The starting design was an antibody Fv modelled against a TfoX N-terminal domain-containing protein from Hyphomicrobiales.

Target sequence: MDAEGIRELFADILPVRVRRLFGGLGVYDGEMIFALVFKGDIYLKTSPATLEHFVAAGCRPFTYEARSRERALGYWSLPDAALDDTDTLRIWTNLAREAARQKASRLKPRGSRLRPPLP

Starting design: VH: QVQLQQSGPRLVRPSQTLSLTCAISGDSIGSEDHVWSWIRQSPSRGLEWLGRTLAYVSGLNDYAVSVKSRITVNPDTSRNQFTLQLNSVTPEDTALYYCARDWNPLGDKIAQPIDYWGQGTLVTVSS VL: QSALTQPASVSGSPGQSITISCTGTSSDIGDDDGVNWYQQHPDKAPKVLLYEVSKRASGVSSRFSGSKSGNTASLTISGLQAEDQADYHCSSESEKRGLVFGGGTKLTVL

Co-folded model of the target and the binder:
């Protein structure tokens, strides 16, 4: 699935930006990546808070096959049912967007490198 | 400060393997925020990206089509460095070679500049 | 040939404004904001000027500005100064080819 196909897939949910990365595509909500497309399959960003939903649905983690000790990137497969049902796709997409927001909130705040003086 | 220090031979014979090393200080090669690239420059082709590695995920590499059959980029986390190997070189591989730090596209931004470059190594391929 | 086309050279006098173009196919430079600009003085590594089309890198003068329309990005240098004499390179993330660069533009300040 190419970049235009991905934009069309998500069109009824959000306007996505699509960029090439590492032989696949990254799918963005504004500046936040929430999905990967690799070898024709879509993988959604996860967090500890959202992961249970992917496990319960029987989704599989994205892993790079070059080495047996590679760490997972924290992306899990999109259920096939979501490809044919916009309401289902929206639910899974919002889980991925929530995971993306949770990762962003764990990065060092841009304005907090200087600690205020204690009172 | 982040510094990229290059080393390797400056003269390579045709059909041999060009090997360069980029040692990193002031940052970790395993940072999930960055990917590590090799770029070369020649008068006839200008700047040309060759390949990159996301050392955070071992074996996740991306190579330019023009060199994909001949190139390997290897991270070495224990020495905090990464290498370029370009096999079966010809005189057309004569160029100024740079290592560079780029932003990890799996991070929180779509596009970021290459913010640190090595000092450059002029490699001549000649008999 | 370079994936992105830049003019080979541009010249201007101190105080003038100049613009350097960077054009490619939709797959090479397309509809995203992934265009960067680098300045390179003789015998030096490139240094980032602009990223994401128009955002200035830290310490870069507001005399440097960028824009993009369709498949053409532009770098504009206003109030041209002698130290602006350098090579300028654009880059983009290609849909199929990874990181691609323009052929470079030599700016001469007369």
């Amino acid at each position: 699935m190419d970049a235009e196909g991905i934009r069309e897939l998500f069109a009824d949910i959000l306007p996505v930006r699509v960029r090439r990365l590492f032989g696949g595509l990254g799918v963005y909500d504004g500046e936040m990546i929430f999905a990967l497309v690799f070898k024709g399959d879509i993988y959604l960003k996860t967090s500890p808070a959202t992961l249970e939903h992917f496990v319960a649905a029987g989704c599989r983690p994205f892993t790079y096959e070059a080495r047996s000790r590679e760490r997972a990137l924290g992306y899990w497969s999109l259920p096939d049912a979501a490809l044919d049902d916009t309401d289902t796709l929206r639910i899974w997409t919002n889980l991925a967007r929530e995971a993306a927001r949770q990762k962003a909130s764990r990065l060092k705040p841009r304005g907090s490198r200087l600690r205020p003086p204690l009172p | 400060q982040v510094q990229l220090q290059q080393s390797g031979p400056r003269l390579v014979r045709p059909s041999q393997t060009l090997s360069l090393t980029c040692a990193i200080s002031g940052d970790s090669i395993g940072s999930e925020d960055h990917v590590w690239s090799w770029i070369r420059q020649s008068p006839s082709r200008g700047l040309e990206w060759l390949g990159r590695t996301l050392a955070y995920v071992s074996g996740l590499n991306d190579y330019a089509v023009s060199v994909k059959s001949r190139i390997t980029v290897n991270p070495d986390t224990s020495r905090n460095q990464f290498t370029l190997q370009l096999n079966s070189v010809t005189p057309e591989d004569t160029a100024l070679y740079y290592c560079a730090r780029d932003w990890n596209p799996l991070g929180d931004k779509i596009a970021q500049p290459i913010d640190y470059w090595g000092q450059g190594t002029l490699v001549t391929v000649s008999s | 040939q370079s994936a992105l086309t830049q003019p080979a050279s541009v010249s201007g006098s101190p105080g003038q404004s100049i613009t350097i173009s960077c054009t490619g196919t939709s797959s090479d430079i397309g509809d995203d904001d992934g265009v960067n600009w680098y300045q390179q003085h003789p015998d030096k590594a490139p240094k980032v000027l602009l990223y994401e089309v128009s955002k200035r890198a830290s310490g870069v003068s507001s005399r440097f500005s960028g824009s993009k329309s369709g498949n053409t990005a532009s770098l504009t240098i206003s109030g041209l100064q002698a130290e602006d004499q350098a090579d300028y390179h654009c880059s983009s993330e290609s849909e199929k080819r990874g990181l691609v660069f323009g052929g470079g533009t030599k700016l001469t300040v007369l």

Numbering is sequential along each chain, and antibody residues are marked heavy or light. Heavy V35, L54, L60 and P105 gathered around target F22, while heavy L106 lay against target L21, L36 and L73. Salt bridges bordered this hydrophobic patch, joining heavy D62 to target R20 and light D32, D33 and K55 to target R19, R17 and E31, respectively. Every structure and outcome came from computational prediction, with nothing measured in a laboratory.

## Candidate 1: heavy I110->M

Heavy I110, in CDR-H3, only grazed target R17, R19, Y28 and E31. With I110->M, predicted binding was essentially unchanged relative to the baseline, the best design so far. The methionine brushed target E31, and a shift in pose let light E95 pair with target R20, to no evident benefit. The starting design was retained.

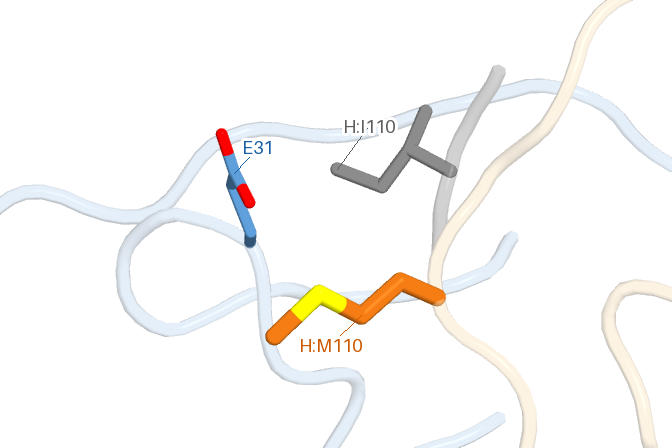
Heavy I110->M beside target E31, with the old side chain gray, the new one orange and the target blue. Dashes in these pictures mark polar contacts in a single prediction; the text follows the consensus of the predictions, so the two can differ.

## Candidate 2: light S94->W

Light S94, in CDR-L3, lay just within reach of target R20. Compared with the baseline, S94->W was predicted to be about equivalent. The tryptophan found no consistent partner, which may explain why its bulk added nothing, although the heavy chain gained contacts elsewhere. Serine stayed.

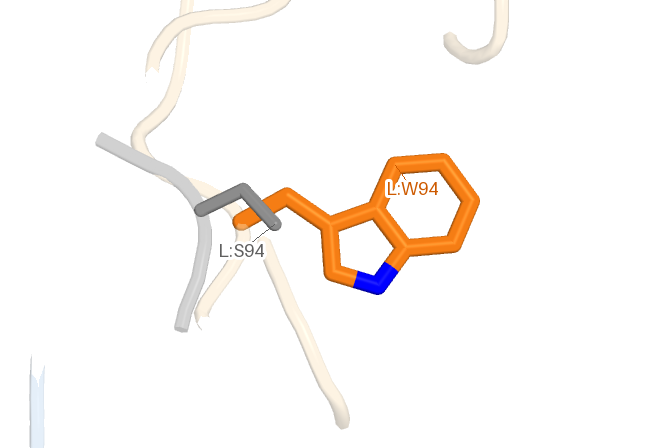
Light S94->W, with no target residue near enough to be drawn.

## Candidate 3: heavy L60->I

Heavy L60, in CDR-H2, rested on target F22 and Y64. Were L60->I adopted, the target was expected to be held about equally tightly. The pose moved, but isoleucine met the same aromatic rings, suggesting that different branching at the same size offered little. The mutation was set aside.

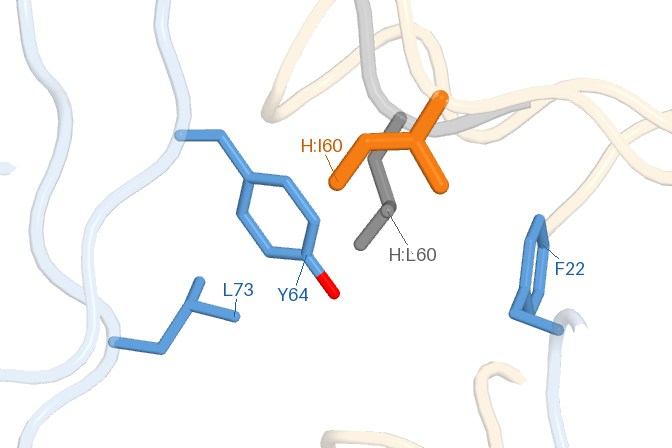
Heavy L60->I with target F22, Y64 and L73.

## Candidate 4: heavy L60->M

The same leucine, lying against target F22 and Y64, was next changed to methionine. Against the baseline, L60->M won on predicted binding by a large margin. Methionine kept both partners and also reached target F38 and L73. The pose adjusted, and heavy L106 gained a backbone hydrogen bond to target Y75. A longer, unbranched side chain probably fitted this aromatic patch better than leucine or isoleucine could. This candidate became the baseline.

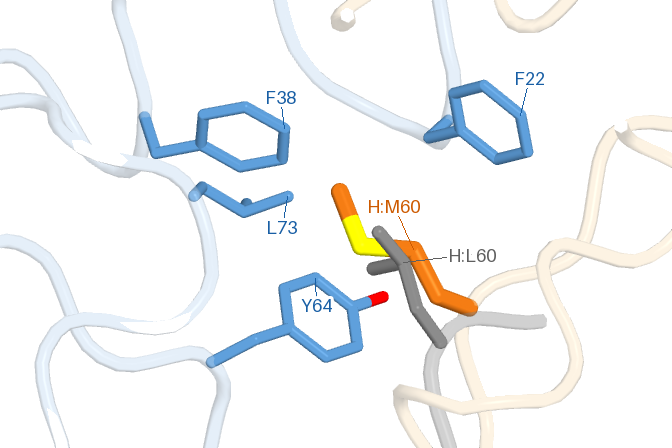
Heavy L60->M with target F22, F38, Y64 and L73.

## Candidate 5: light D33->Q

In the new baseline, light D33 of CDR-L1 made a backbone hydrogen bond to target E31, with their negative charges close together. Upon D33->Q, the complex was predicted to form more readily. Glutamine only skimmed target V18 and R19, but the pose shifted and light D32 gained a salt bridge with target R7. Relief of charge repulsion plausibly helped, outweighing contacts lost elsewhere. The mutation was carried forward.

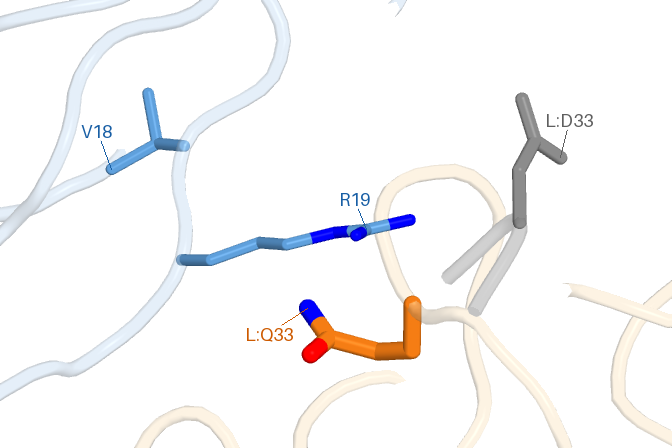
Light D33->Q with target V18 and R19.

## Candidate 6: light E95->M

Light E95, in CDR-L3, touched target A3 and formed a salt bridge with target R7. The antibody with E95->M was a stronger predicted binder than the baseline. Methionine lay instead against target V18 and R19. Packing on a valine and the hydrocarbon stem of an arginine may have been worth more than the bridge, especially as light D32 already paired with target R7. The mutation joined the baseline.

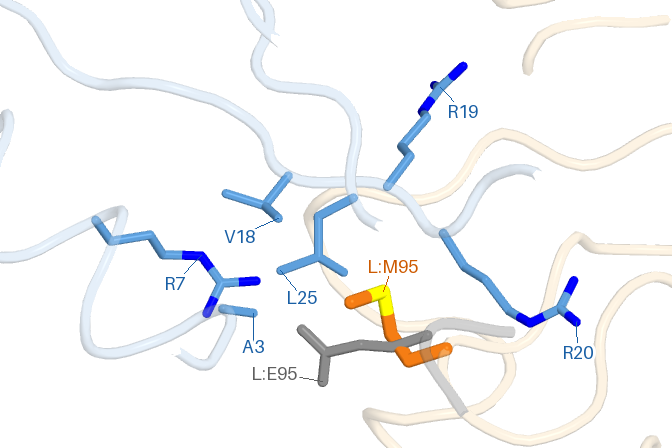
Light E95->M with target A3, R7, V18, R19, R20 and L25.

## Candidate 7: light S94->L

Light S94 still made only glancing contact with target R20. With S94->L, predicted binding deteriorated sharply relative to the baseline. Leucine engaged that arginine no better, while the pose changed and heavy Y56 and V57 lost their packing on the target loop bearing R71 and L73. The local contacts did not explain this, and size alone seemed insufficient, since tryptophan had been tolerated in the starting design. The mutation was rejected.

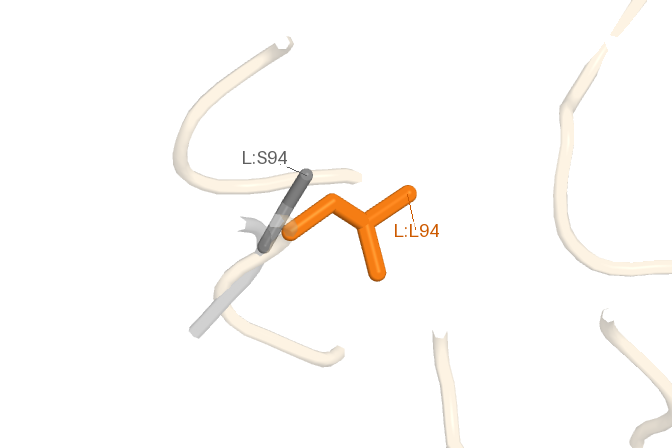
Light S94->L, with no target residue close enough to appear.

## Candidate 8: heavy I110->M

Heavy I110 by now sat against target E31. In this setting, I110->M was computed to be on a par with the baseline. Methionine simply took over the same contact, so the position appeared indifferent to which of these hydrophobic residues it held. Isoleucine remained.

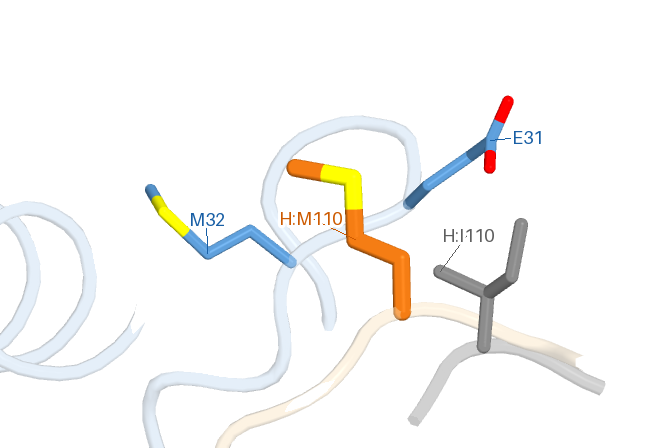
Heavy I110->M with target E31 and M32.

## Candidate 9: heavy V57->F

Heavy V57, in CDR-H2, leaned on target L73. If V57->F were adopted, the predicted hold on the target would be much the same. The ring spread across target F62, Y64, S68, R71, A72 and L73. Why this broader contact brought no gain was unclear, a reminder that touching more residues need not improve an interface. Valine was kept.

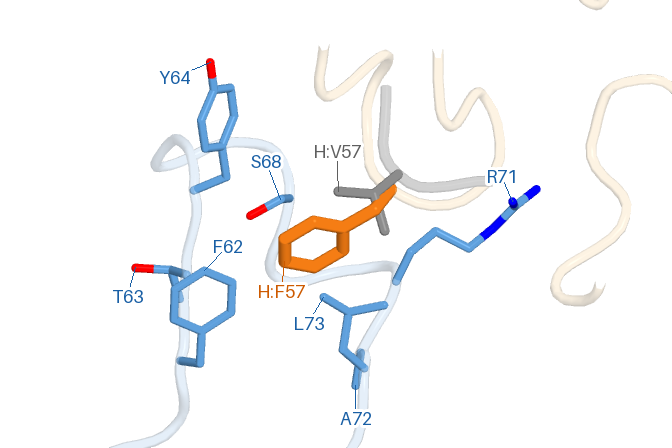
Heavy V57->F with target F62, T63, Y64, S68, R71, A72 and L73.

## Candidate 10: light D32->S

Light D32, in CDR-L1, formed a salt bridge with target R7, lay against R17 and made hydrogen bonds involving backbone atoms with target V18 and R19. Against the baseline, D32->S lost on predicted binding. Serine retained only a faint contact with target R17, and the bridge from heavy D62 to target R20 also disappeared. A short, neutral side chain probably could not replace a carboxylate among these arginines. Aspartate stayed.

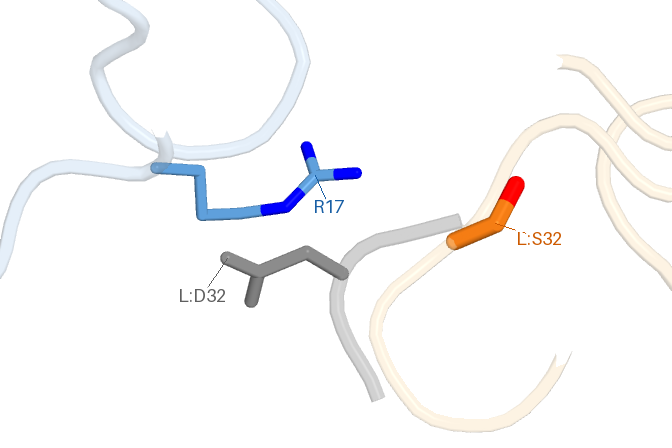
Light D32->S with target R17.

## Candidate 11: heavy N61->V

Heavy N61, in CDR-H2, sat at the fringe of target F22 and Y64. Upon N61->V, the modelled complex formed about as readily as the baseline. Valine was equally peripheral, which likely accounted for the tie, although heavy D108 picked up a salt bridge with target R106. The mutation was not kept.

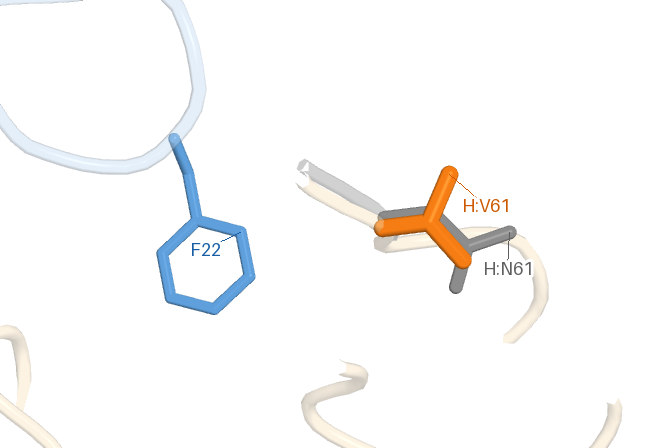
Heavy N61->V with target F22.

## Candidate 12: light D32->I

Light D32, the partner of target R7, R17, V18 and R19, was this time replaced by a hydrophobic residue. The antibody with D32->I was a weaker predicted binder than the baseline. Isoleucine merely brushed target R17, and nothing was lost elsewhere. Together with the serine result, this pointed to the aspartate's own charge and hydrogen bonding as the valuable features. It was again retained.

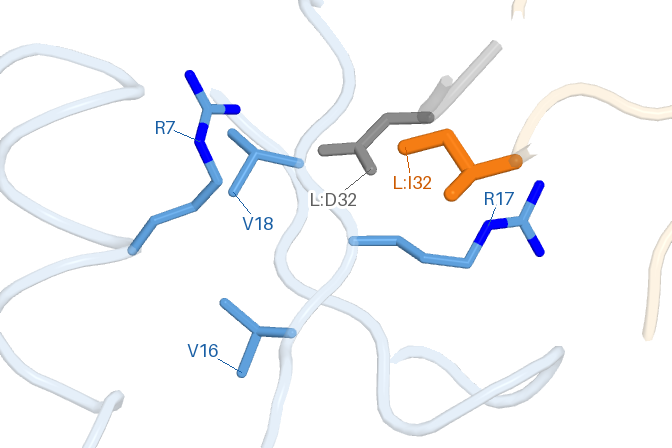
Light D32->I with target R7, V16, R17 and V18.

## Candidate 13: heavy K109->D

Heavy K109, in CDR-H3, had no lasting contact with the target. With K109->D, computed binding stayed roughly at the baseline level. Aspartate met target L107 and formed salt bridges with target R110 and R113. These arginines lie near the end of the chain, where mobility and exposure to water may make such pairs worth little. The baseline stood.

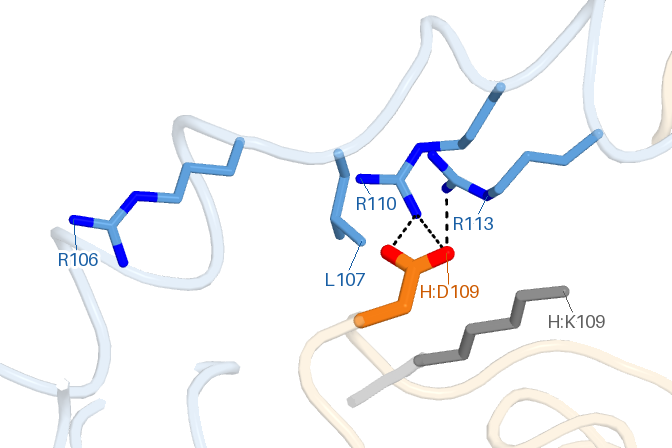
Heavy K109->D with target R106, L107, R110 and R113.

## Candidate 14: heavy S58->T

Heavy S58, in CDR-H2, lacked a regular partner on the target. Set beside the baseline, S58->T was predicted to be comparable. Threonine just reached target Y64 and E65, and heavy D108 gained a bridge with target K103. The added methyl group was probably too peripheral to matter, and serine remained.

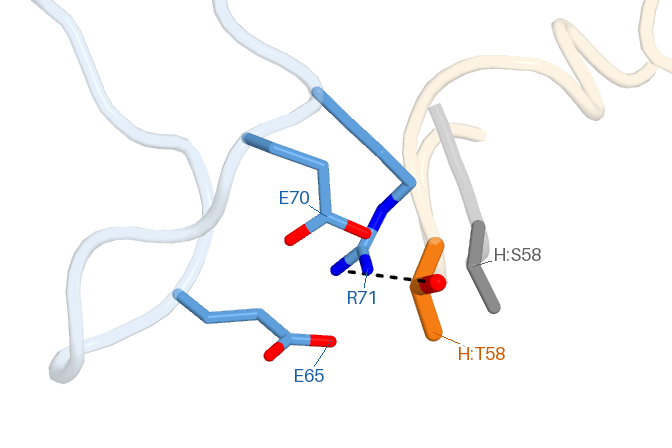
Heavy S58->T with target E65, E70 and R71.

## Candidate 15: heavy R52->V

Heavy R52, in CDR-H2, touched target F22 while holding its positive charge near target R20. Were R52->V adopted, the target was expected to be bound about as tightly as before. Valine preserved the contact with F22 and removed the like-charge pairing. That repulsion may have been mild, perhaps offset by heavy D62. The baseline was unchanged.

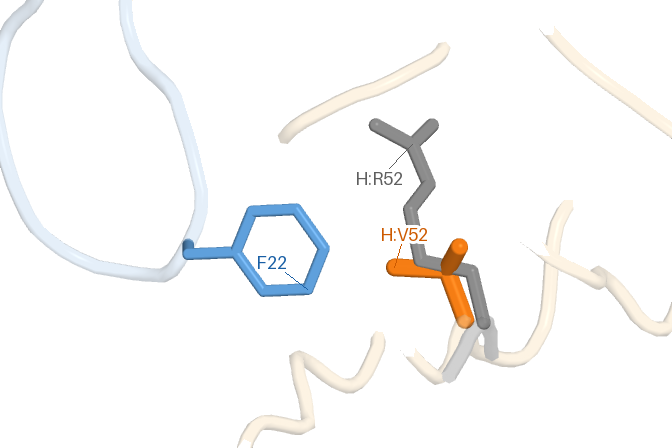
Heavy R52->V with target F22.

## Candidate 16: heavy D108->I

Heavy D108, in CDR-H3, formed a salt bridge with target K45 and rested against target K103. Against the baseline, D108->I was predicted to lose on binding. Isoleucine settled on target L107 instead, a hydrophobic contact that apparently did not repay the loss of an acid between lysines. The mutation was discarded.

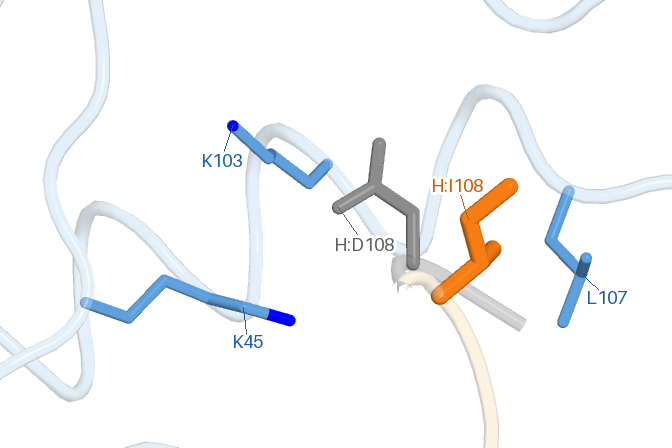
Heavy D108->I with target K45, K103 and L107.

## The final design and its interface

The best design overall was candidate 6, carrying heavy L60->M and light D33->Q/E95->M. Its predicted binding was far better than that of the starting design, and its interface was modelled with confidence.

Final design: VH: QVQLQQSGPRLVRPSQTLSLTCAISGDSIGSEDHVWSWIRQSPSRGLEWLGRTLAYVSGMNDYAVSVKSRITVNPDTSRNQFTLQLNSVTPEDTALYYCARDWNPLGDKIAQPIDYWGQGTLVTVSS VL: QSALTQPASVSGSPGQSITISCTGTSSDIGDDQGVNWYQQHPDKAPKVLLYEVSKRASGVSSRFSGSKSGNTASLTISGLQAEDQADYHCSSESMKRGLVFGGGTKLTVL

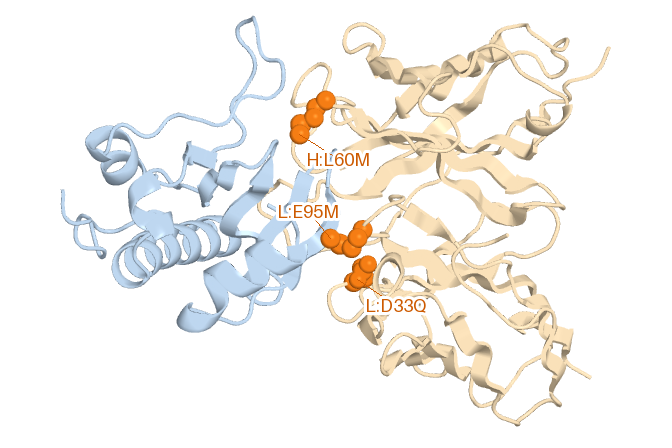
The final complex, with the target pale blue, the antibody pale orange and the side chains that differ from the start as orange spheres.

The predictions favored a hydrophobic center built around target F22 and its neighbors. Heavy V35, L54, M60 and P105 surrounded that ring, while heavy L106 covered target L21 and L36, and heavy Y56 and V57 met target L73. At heavy position 60, flexible methionine was preferred to either branched residue.

Around this center, they favored acids at particular basic sites: light D32 by target R7 and R17, and heavy D108 by target K45. The final model also paired heavy D62 with target R20, light E52 with target R17 and R19, and light K55 with target E31, though no mutation tested these. Charge was not preferred everywhere, since neutral glutamine did better at light position 33 and methionine at light position 95.

The changes to avoid, by these predictions, were removing the aspartate at light 32 or heavy 108, placing an acid at light 33 near target E31, and introducing leucine at light 94. Extra contacts from heavy positions 57, 58 and 109 brought no clear predicted advantage.